# Substitutions in a minibinder against a Joostella YegP family protein

The target was a YegP family protein from Joostella, possibly a single domain of it.

Target sequence: MFKIFFNKKTNNFYFHLCNSDGKLIFISKNYSDKDDLDSDVNIIINNSIASYERKTTVDGKFYFIIKNNGGISIGKSGSYSSEAGMNNSINTIKNSIKKAIIKDLQ

The site lay mostly on target strands and their adjoining loops. It mixed aromatic and aliphatic side chains, including Phe5, Tyr14, Leu24, Ile27 and Tyr63, with His16 and several lysines. The binder had 92 residues and met this surface with strands and loops of its own.

Starting binder sequence: HIKLIADSPIKLDEDGVSTVRITAEGKDMKEAIENSPEEIKEEVLKLIKENFGDYEPLEKEGKNYYYLSEDGEYVFYFGLEKDYVQLSVFKL

Modelled complex:
Amino acid sequence: MFKIFFNKKTNNFYFHLCNSDGKLIFISKNYSDKDDLDSDVNIIINNSIASYERKTTVDGKFYFIIKNNGGISIGKSGSYSSEAGMNNSINTIKNSIKKAIIKDLQ
Amino acid sequence: HIKLIADSPIKLDEDGVSTVRITAEGKDMKEAIENSPEEIKEEVLKLIKENFGDYEPLEKEGKNYYYLSEDGEYVFYFGLEKDYVQLSVFKL
């Protein structure tokens, strides 16, 4: 599920991607233009043009970022204690995202 | 009174993310979560305030809590799991 927010303190839009239990998977960058946010959401939904980059922290945890078709980071995941946990989340997104619900929370 | 322990320092990585596990010192965390979930939530929020300052509620979904920092620069997510809390901090 995509949840879209407007941050009144920074005047930016951003979104959360959550699983069906409400656990956070991915958080977007800031957008000043809602149309740019909507475009990046569609890129994630259209699995074929999104790029997933797997990363490791200096303390040995794992996370990923998603890039749009222009090579620009859309945002970042939470950290995982194992590569398998990170890969399972990526696969869940890819397998389920075409049925994702978009909720605009202002 | 519940005292919380994080498994690592709350330190943001180069992309502005930190995730830690939190348990109760000297207590069965599963029992603490089952019996005193509101006290656990309030203790996690105290930890957030001590490290990042004031916050406001953003959303709640089940056992998943989302807060925004007062300056709008951080999102705090924490979920009450079966026997621990997972706390994540995101720099926007």
């Amino acid at each position: 599920m995509f949840k879209i927010f407007f941050n009144k303190k920074t005047n930016n839009f951003y979104f959360h991607l959550c699983n069906s239990d409400g656990k956070l998977i991915f958080i977007s960058k800031n957008y000043s233009d809602k149309d740019d946010l909507d475009s990046d959401v569609n890129i994630i939904i259209n699995n074929s043009i999104a790029s997933y980059e797997r990363k490791t922290t200096v303390d040995g945890k794992f996370y990923f970022i998603i890039k749009n078709n222009g090579g620009i980071s859309i945002g970042k995941s939470g950290s995982y204690s194992s590569e398998a946990g990170m890969n399972n989340s990526i696969n869940t997104i890819k397998n389920s995202i075409k049925k994702a619900i978009i909720k605009d929370l202002q | 009174h519940i005292k919380l322990i994080a498994d690592s320092p709350i330190k943001l990585d180069e992309d502005g993310v930190s995730t830690v596990r939190i348990t109760a010192e000297g207590k069965d965390m599963k029992e603490a979560i089952e019996n005193s979930p509101e006290e656990i939530k309030e203790e996690v929020l105290k930890l957030i305030k001590e490290n990042f300052g004031d916050y406001e509620p953003l959303e709640k979904e089940g056992k998943n809590y989302y807060y925004l920092s007062e300056d709008g620069e951080y999102v705090f997510y924490f979920g009450l799991e079966k026997d621990y809390v997972q706390l994540s901090v995101f720099k926007l």

Every structure and binding effect described here was computed, not measured. Each variant was built on, and compared with, the best design up to that point, called the working design.

## S36K

Binder Ser36 sat in a loop with no persistent target contact. Variant S36K behaved in the predictions as a binder about equivalent to the working design. The lysine found no partner either, which probably explained the indifference, and it was not kept.

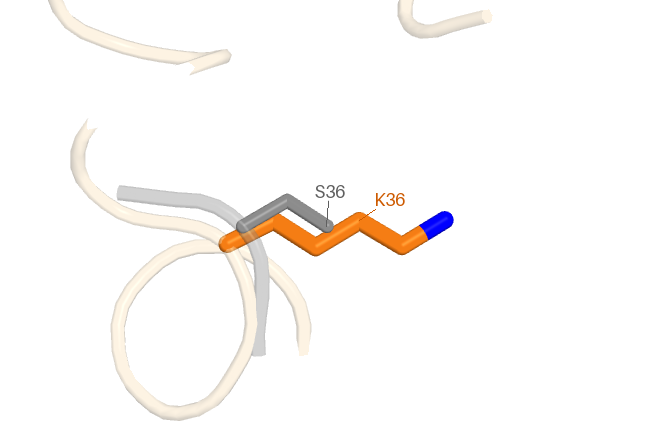
S36K, with no target residue near enough to draw; close-ups show the old side chain in gray, the new one in orange and target residues in blue. In every panel, a dashed line is a polar contact in that particular model; some don't hold up in repeat predictions, and the text doesn't count them.

## L58A

Leu58, on binder strand 3, packed against target Phe5. When L58A was evaluated, the computed effect on binding was unfavorable. Alanine had no lasting contact, and binder Asn64 and Tyr66 each lost an interaction nearby. A methyl group was presumably too short to cover the aromatic ring, and leucine stayed.

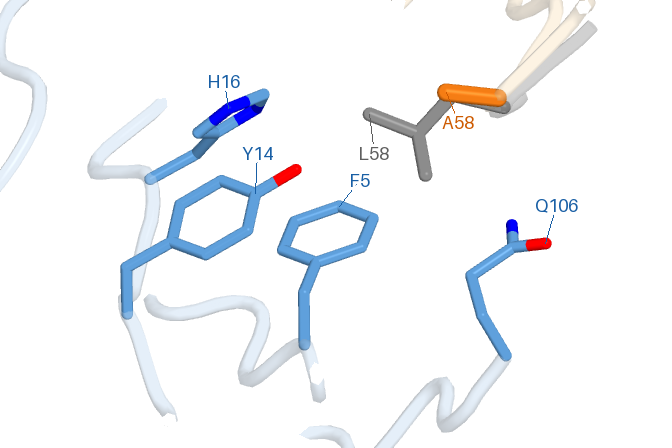
L58A beside target Phe5, Tyr14, His16 and Gln106.

## V75D

Val75, on binder strand 5, lay against target Tyr14 and Ile27. The binder with V75D was predicted to outbind the working design. Aspartate preserved both contacts and added hydrogen bonds to target Tyr14 and His16. Giving those polar groups a partner apparently outweighed losses elsewhere: the packing of binder Asp13, and the salt bridge from binder Asp15 to target Lys55. V75D was carried forward.

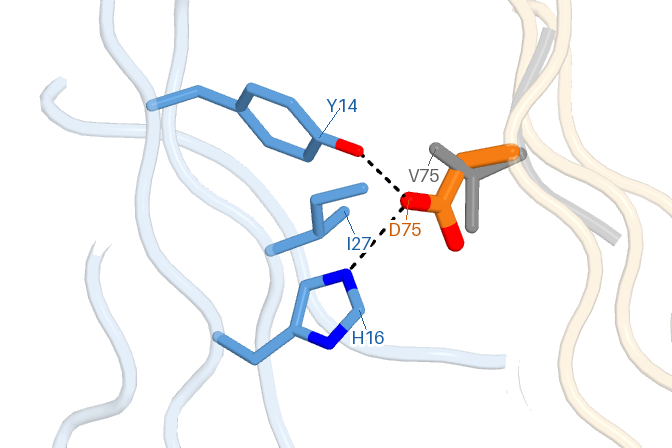
V75D among target Tyr14, His16 and Ile27.

## F90D

Phe90, on binder strand 6, spanned target Leu24, Ile27 and Gly78. The modelled effect of F90D was a reduction in binding. Aspartate reached only Ile27, and binder Thr19 lost its hydrogen bond to the backbone of target Ser79. A small, charged group seemed a poor cover for this largely nonpolar patch, and it was discarded.

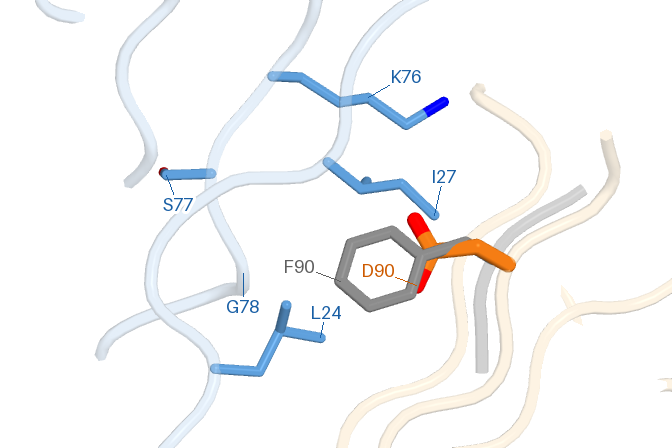
F90D with target Leu24, Ile27, Lys76, Ser77 and Gly78.

## F90L

Leucine next replaced the same binder ring over target Leu24, Ile27 and Gly78. With F90L, predicted binding dropped. Leucine also touched only Ile27, suggesting that hydrophobicity was insufficient without the reach of the ring. Phe90 remained.

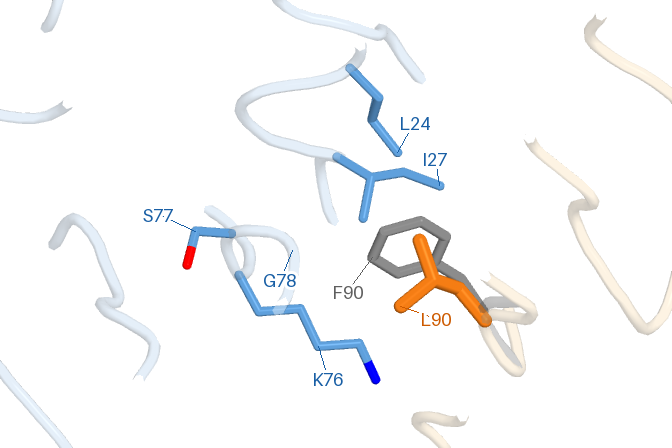
F90L with target Leu24, Ile27, Lys76, Ser77 and Gly78.

## H1G + Y66F

Binder His1 had no regular target contact. Tyr66, on binder strand 4, packed against target His16, Cys18 and Leu24 and hydrogen-bonded to the backbone of target Gly22. Variant H1G + Y66F behaved computationally as an improved binder, and both substitutions entered the working design.

Gly1 made no contact, while Phe66 retained all three packing partners without the hydrogen bond. The hydroxyl may have repaid too little of the cost of shedding its water, but neither substitution was tested alone, so the credit could not be assigned.

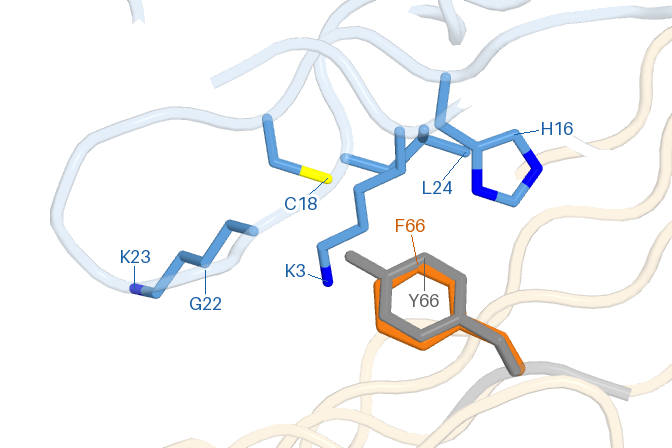
Y66F with target Lys3, His16, Cys18, Gly22, Lys23 and Leu24.

## S8D + G72F

Both positions lay in binder loops. Ser8 only grazed target Lys61, and the backbone of Gly72 hydrogen-bonded to target Asn7. For S8D + G72F, the predicted effect on binding was unfavorable.

Asp8 formed a salt bridge with Lys61. Phe72 packed against target Asn7 and Lys9 but lacked the glycine's hydrogen bond, and the backbone bond to Lys9 passed from binder Glu70 to Asp71. The loop may have needed the conformational freedom of glycine, although the two effects could not be separated. Neither substitution was retained.

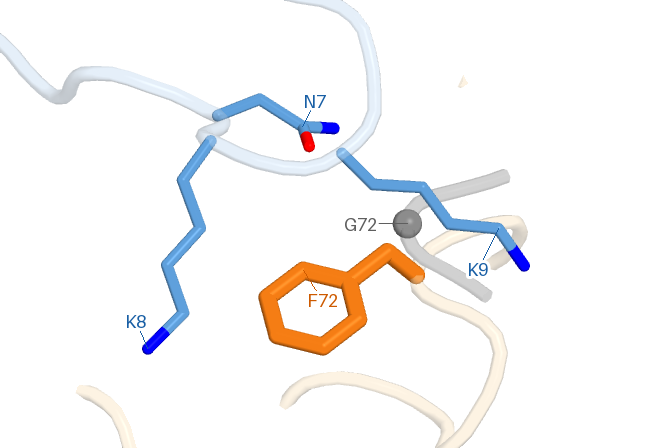
G72F beside target Asn7, Lys8 and Lys9.

## L58A + F66Y

Binder Leu58 rested on target Phe5, and binder Phe66 on target His16, Cys18 and Leu24. The binder with L58A + F66Y was predicted to underperform the working design by a wide margin.

Ala58 again lost Phe5, while Tyr66 kept the packing and added hydrogen bonds to the backbone of target Gly22 and Leu24. Farther away, binder Asp15 and Thr19 lost hydrogen bonds, although binder Asp13 gained a salt bridge to target Lys76. The fall exceeded that for L58A alone, consistent with a cost from the restored hydroxyl, but the backgrounds differed. The pair was rejected.

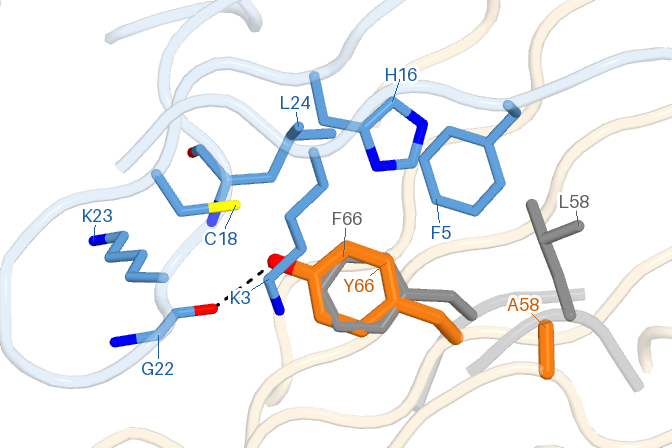
L58A + F66Y with target Lys3, Phe5, His16, Cys18, Gly22, Lys23 and Leu24.

## F90I

In the working design, binder Phe90 now contacted target Leu24, Ile27, Ser77 and Gly78. The computed effect of F90I was weaker binding. Isoleucine touched only target Ile27 and Lys76, and binder Asp75 lost its packing on target Tyr14. Like aspartate and leucine, it missed Leu24 and Gly78, pointing again to the value of a broad ring. Phenylalanine was kept.

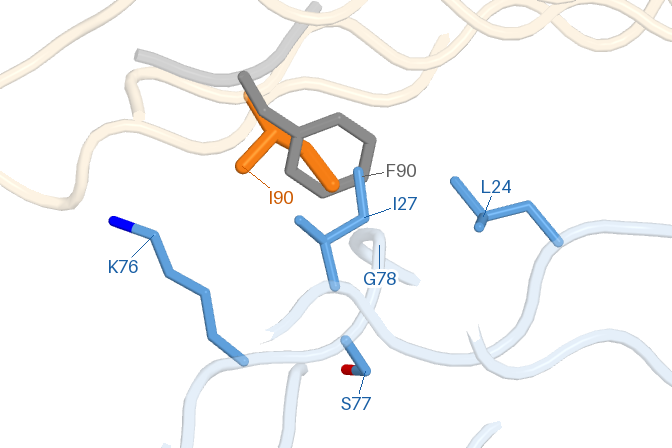
F90I with target Leu24, Ile27, Lys76, Ser77 and Gly78.

## E81K

Glu81, in a binder loop, formed a salt bridge with target Lys23. Given E81K, predicted binding stayed about level. The new lysine scarcely reached Lys23, and binder Asn64 stopped packing on it. Across the interface, binder Asp15 gained contacts while binder Asp13 came near the like-charged target Asp59. The lost bridge was perhaps worth little, as is common for solvated ion pairs. The working design was unchanged.

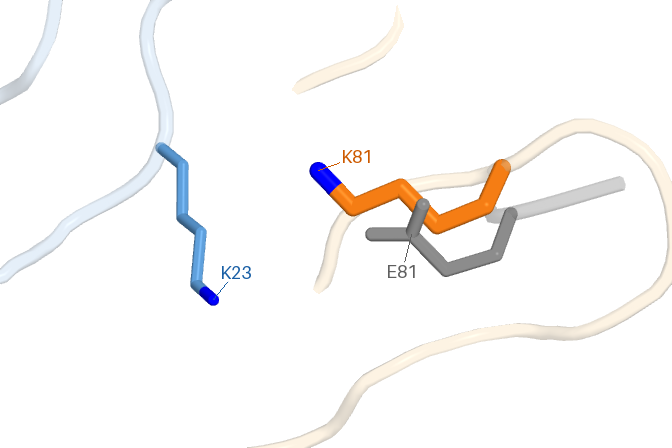
E81K beside target Lys23.

## N64E

Asn64, on binder strand 4, hydrogen-bonded to the backbone of target Asp21 and Gly22 and packed against target Gly22 and Lys23. In the models, variant N64E bound about as well as the working design. Glutamate kept the packing and exchanged the hydrogen bonds for a salt bridge to Lys23, while binder Val17 lost contact with target Lys76. The trade appeared roughly even, and Asn64 stayed.

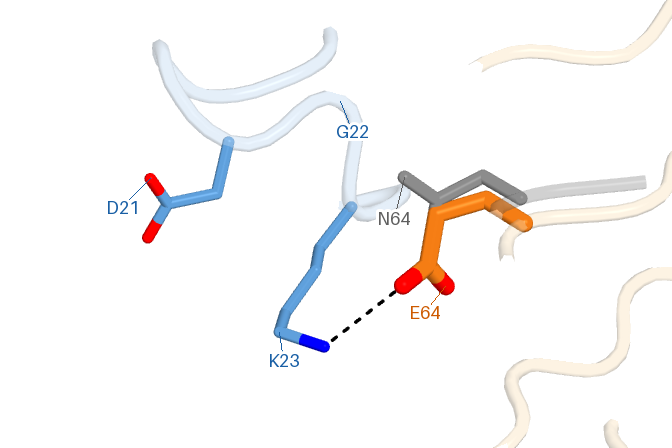
N64E beside target Asp21, Gly22 and Lys23.

## E59L + F66M

Glu59, on binder strand 3, formed salt bridges with target Lys3 and Lys103 and packed on target Leu105. Binder Phe66 covered target His16, Cys18 and Leu24. The prediction for E59L + F66M was unfavorable for binding.

Leu59 lost the bridges and packed on target Phe5 and Leu105. Met66 shifted toward target Lys3 and Phe5, keeping His16 but leaving Cys18 and Leu24. Binder Asn64 also lost contacts, although binder Val17, Thr19 and Glu61 gained some. Uncovering Cys18 and Leu24 was a plausible cause, though the pair did not isolate it. Both substitutions were dropped.

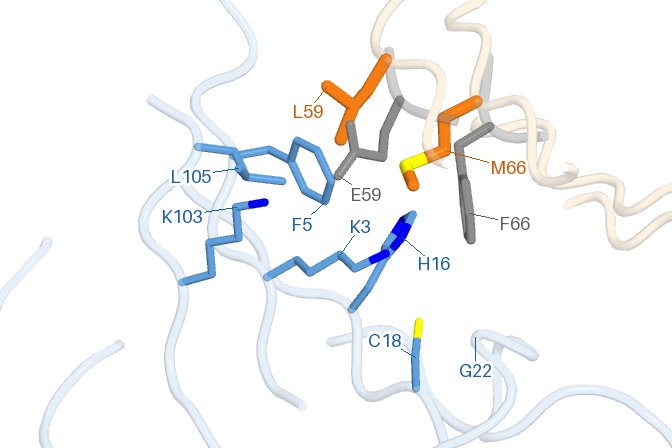
E59L + F66M with target Lys3, Phe5, His16, Cys18, Gly22, Lys103 and Leu105.

## F66H

Here histidine alone replaced the binder ring lying on target His16, Cys18 and Leu24. The binder with F66H was predicted to fall short of the working design. His66 packed on target Phe5 and His16, losing Cys18 and Leu24 as methionine had. Binder Asn64 and Tyr77 both left target Lys23, with Tyr77 picking up target His16 and Gly22. The smaller, more polar ring probably suited this patch less well, and Phe66 remained.

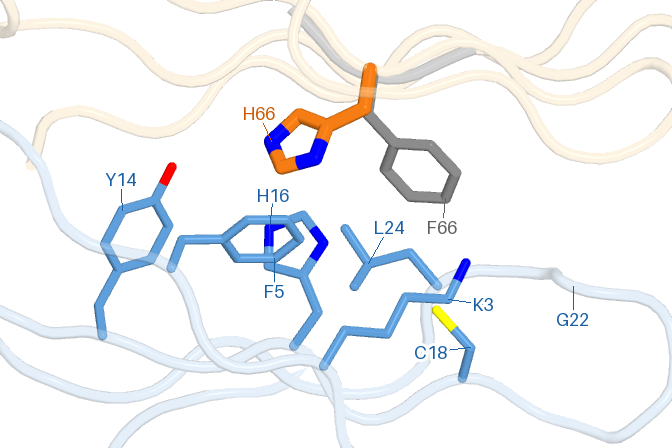
F66H with target Lys3, Phe5, Tyr14, His16, Cys18, Gly22 and Leu24.

## E59S

This substitution shortened binder Glu59, which paired with target Lys3 and Lys103 and touched target Leu105. The predicted effect of E59S on binding was about neutral. Serine made only a hydrogen bond to Lys3, so the salt bridges and packing seemed to have contributed little overall. It was not adopted.

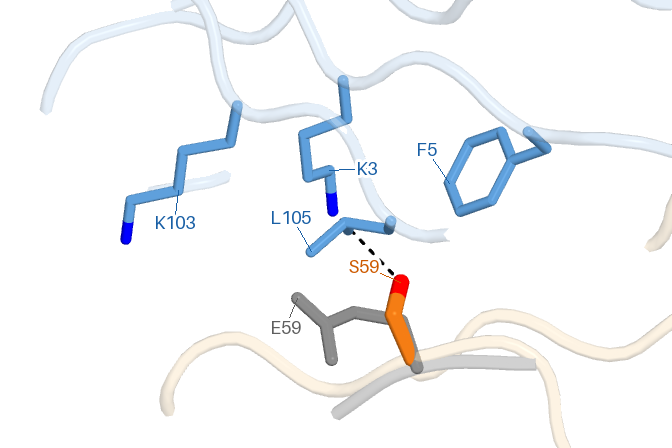
E59S with target Lys3, Phe5, Lys103 and Leu105.

## E59Y

Tyrosine then took the place of binder Glu59 beside target Lys3, Lys103 and Leu105. With E59Y, computed binding stayed roughly level. The ring packed on target Lys3, Phe5 and Leu105, and the residue hydrogen-bonded to target His16, yet these contacts brought no clear advantage. Together with serine, this suggested a tolerant position and shifted suspicion toward methionine in E59L + F66M. Glu59 was retained.

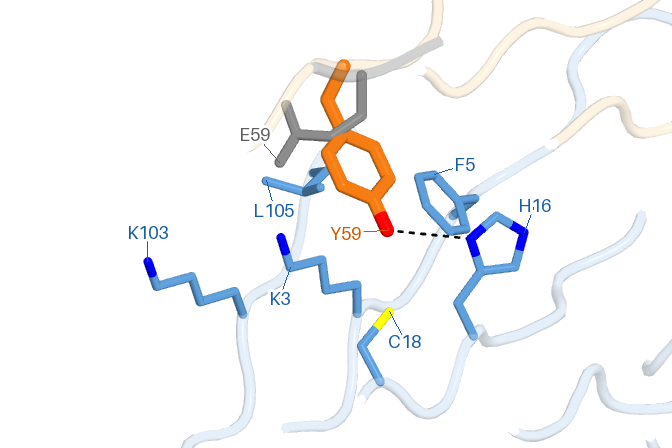
E59Y with target Lys3, Phe5, His16, Cys18, Lys103 and Leu105.

## D13N

Asp13, in a binder loop, made only glancing contact with target Thr57. Variant D13N was predicted to be an improved binder. Asparagine packed on target Thr57 and Tyr63, binder Glu14 and Asp15 both gained salt bridges to target Lys55, and Asp15 also packed on target Ile65. Removing one charge from three consecutive acidic residues, near target Asp59, may have let the loop settle against the surface. D13N was carried forward.

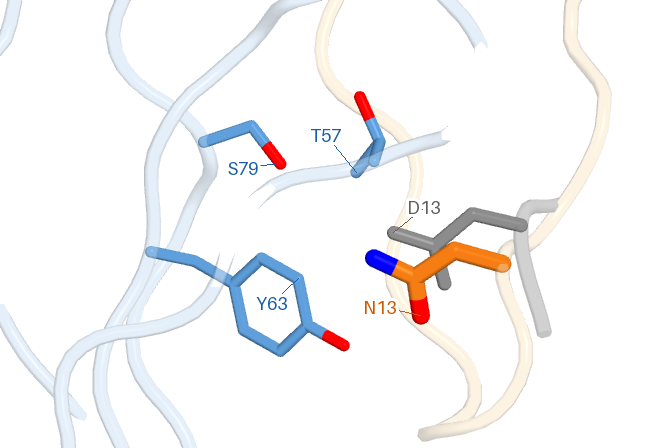
D13N with target Thr57, Tyr63 and Ser79.

## The final design and the target's preferences

The best design combined H1G, D13N, Y66F and V75D. It was predicted to bind far better than the starting design, and its interface was modelled with confidence.

Final binder sequence: GIKLIADSPIKLNEDGVSTVRITAEGKDMKEAIENSPEEIKEEVLKLIKENFGDYEPLEKEGKNYFYLSEDGEYDFYFGLEKDYVQLSVFKL

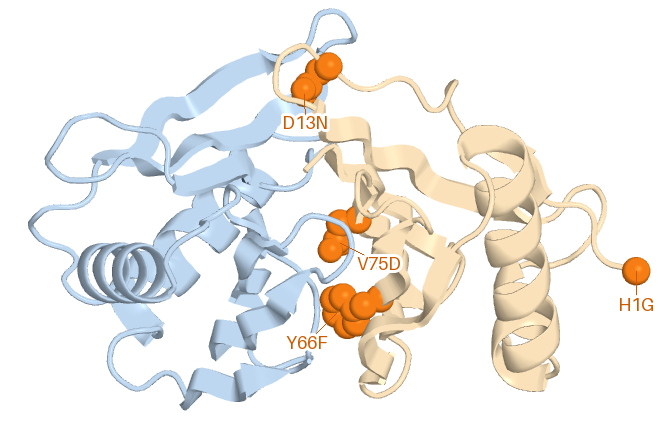
The final complex, with the target in pale blue, the binder in pale orange and side chains that differ from the start as orange spheres.

The predictions favored three hydrophobic anchors on the binder: Leu58 against target Phe5, Phe66 over target His16, Cys18 and Leu24, and Phe90 across target Leu24, Ile27 and Gly78. Among polar positions, they favored aspartate at binder 75, hydrogen-bonding to target Tyr14 and His16, and neutral asparagine at binder 13, with its acidic neighbors engaging target Lys55.

Binder positions 36, 59, 64 and 81 tolerated the single substitutions tried, and adding or removing salt bridges there made little predicted difference. The models argued against shortening Leu58, replacing Phe90 with a smaller side chain, or putting histidine at 66. Methionine or tyrosine at 66 and phenylalanine at 72 also looked best avoided, though that evidence came only from paired substitutions.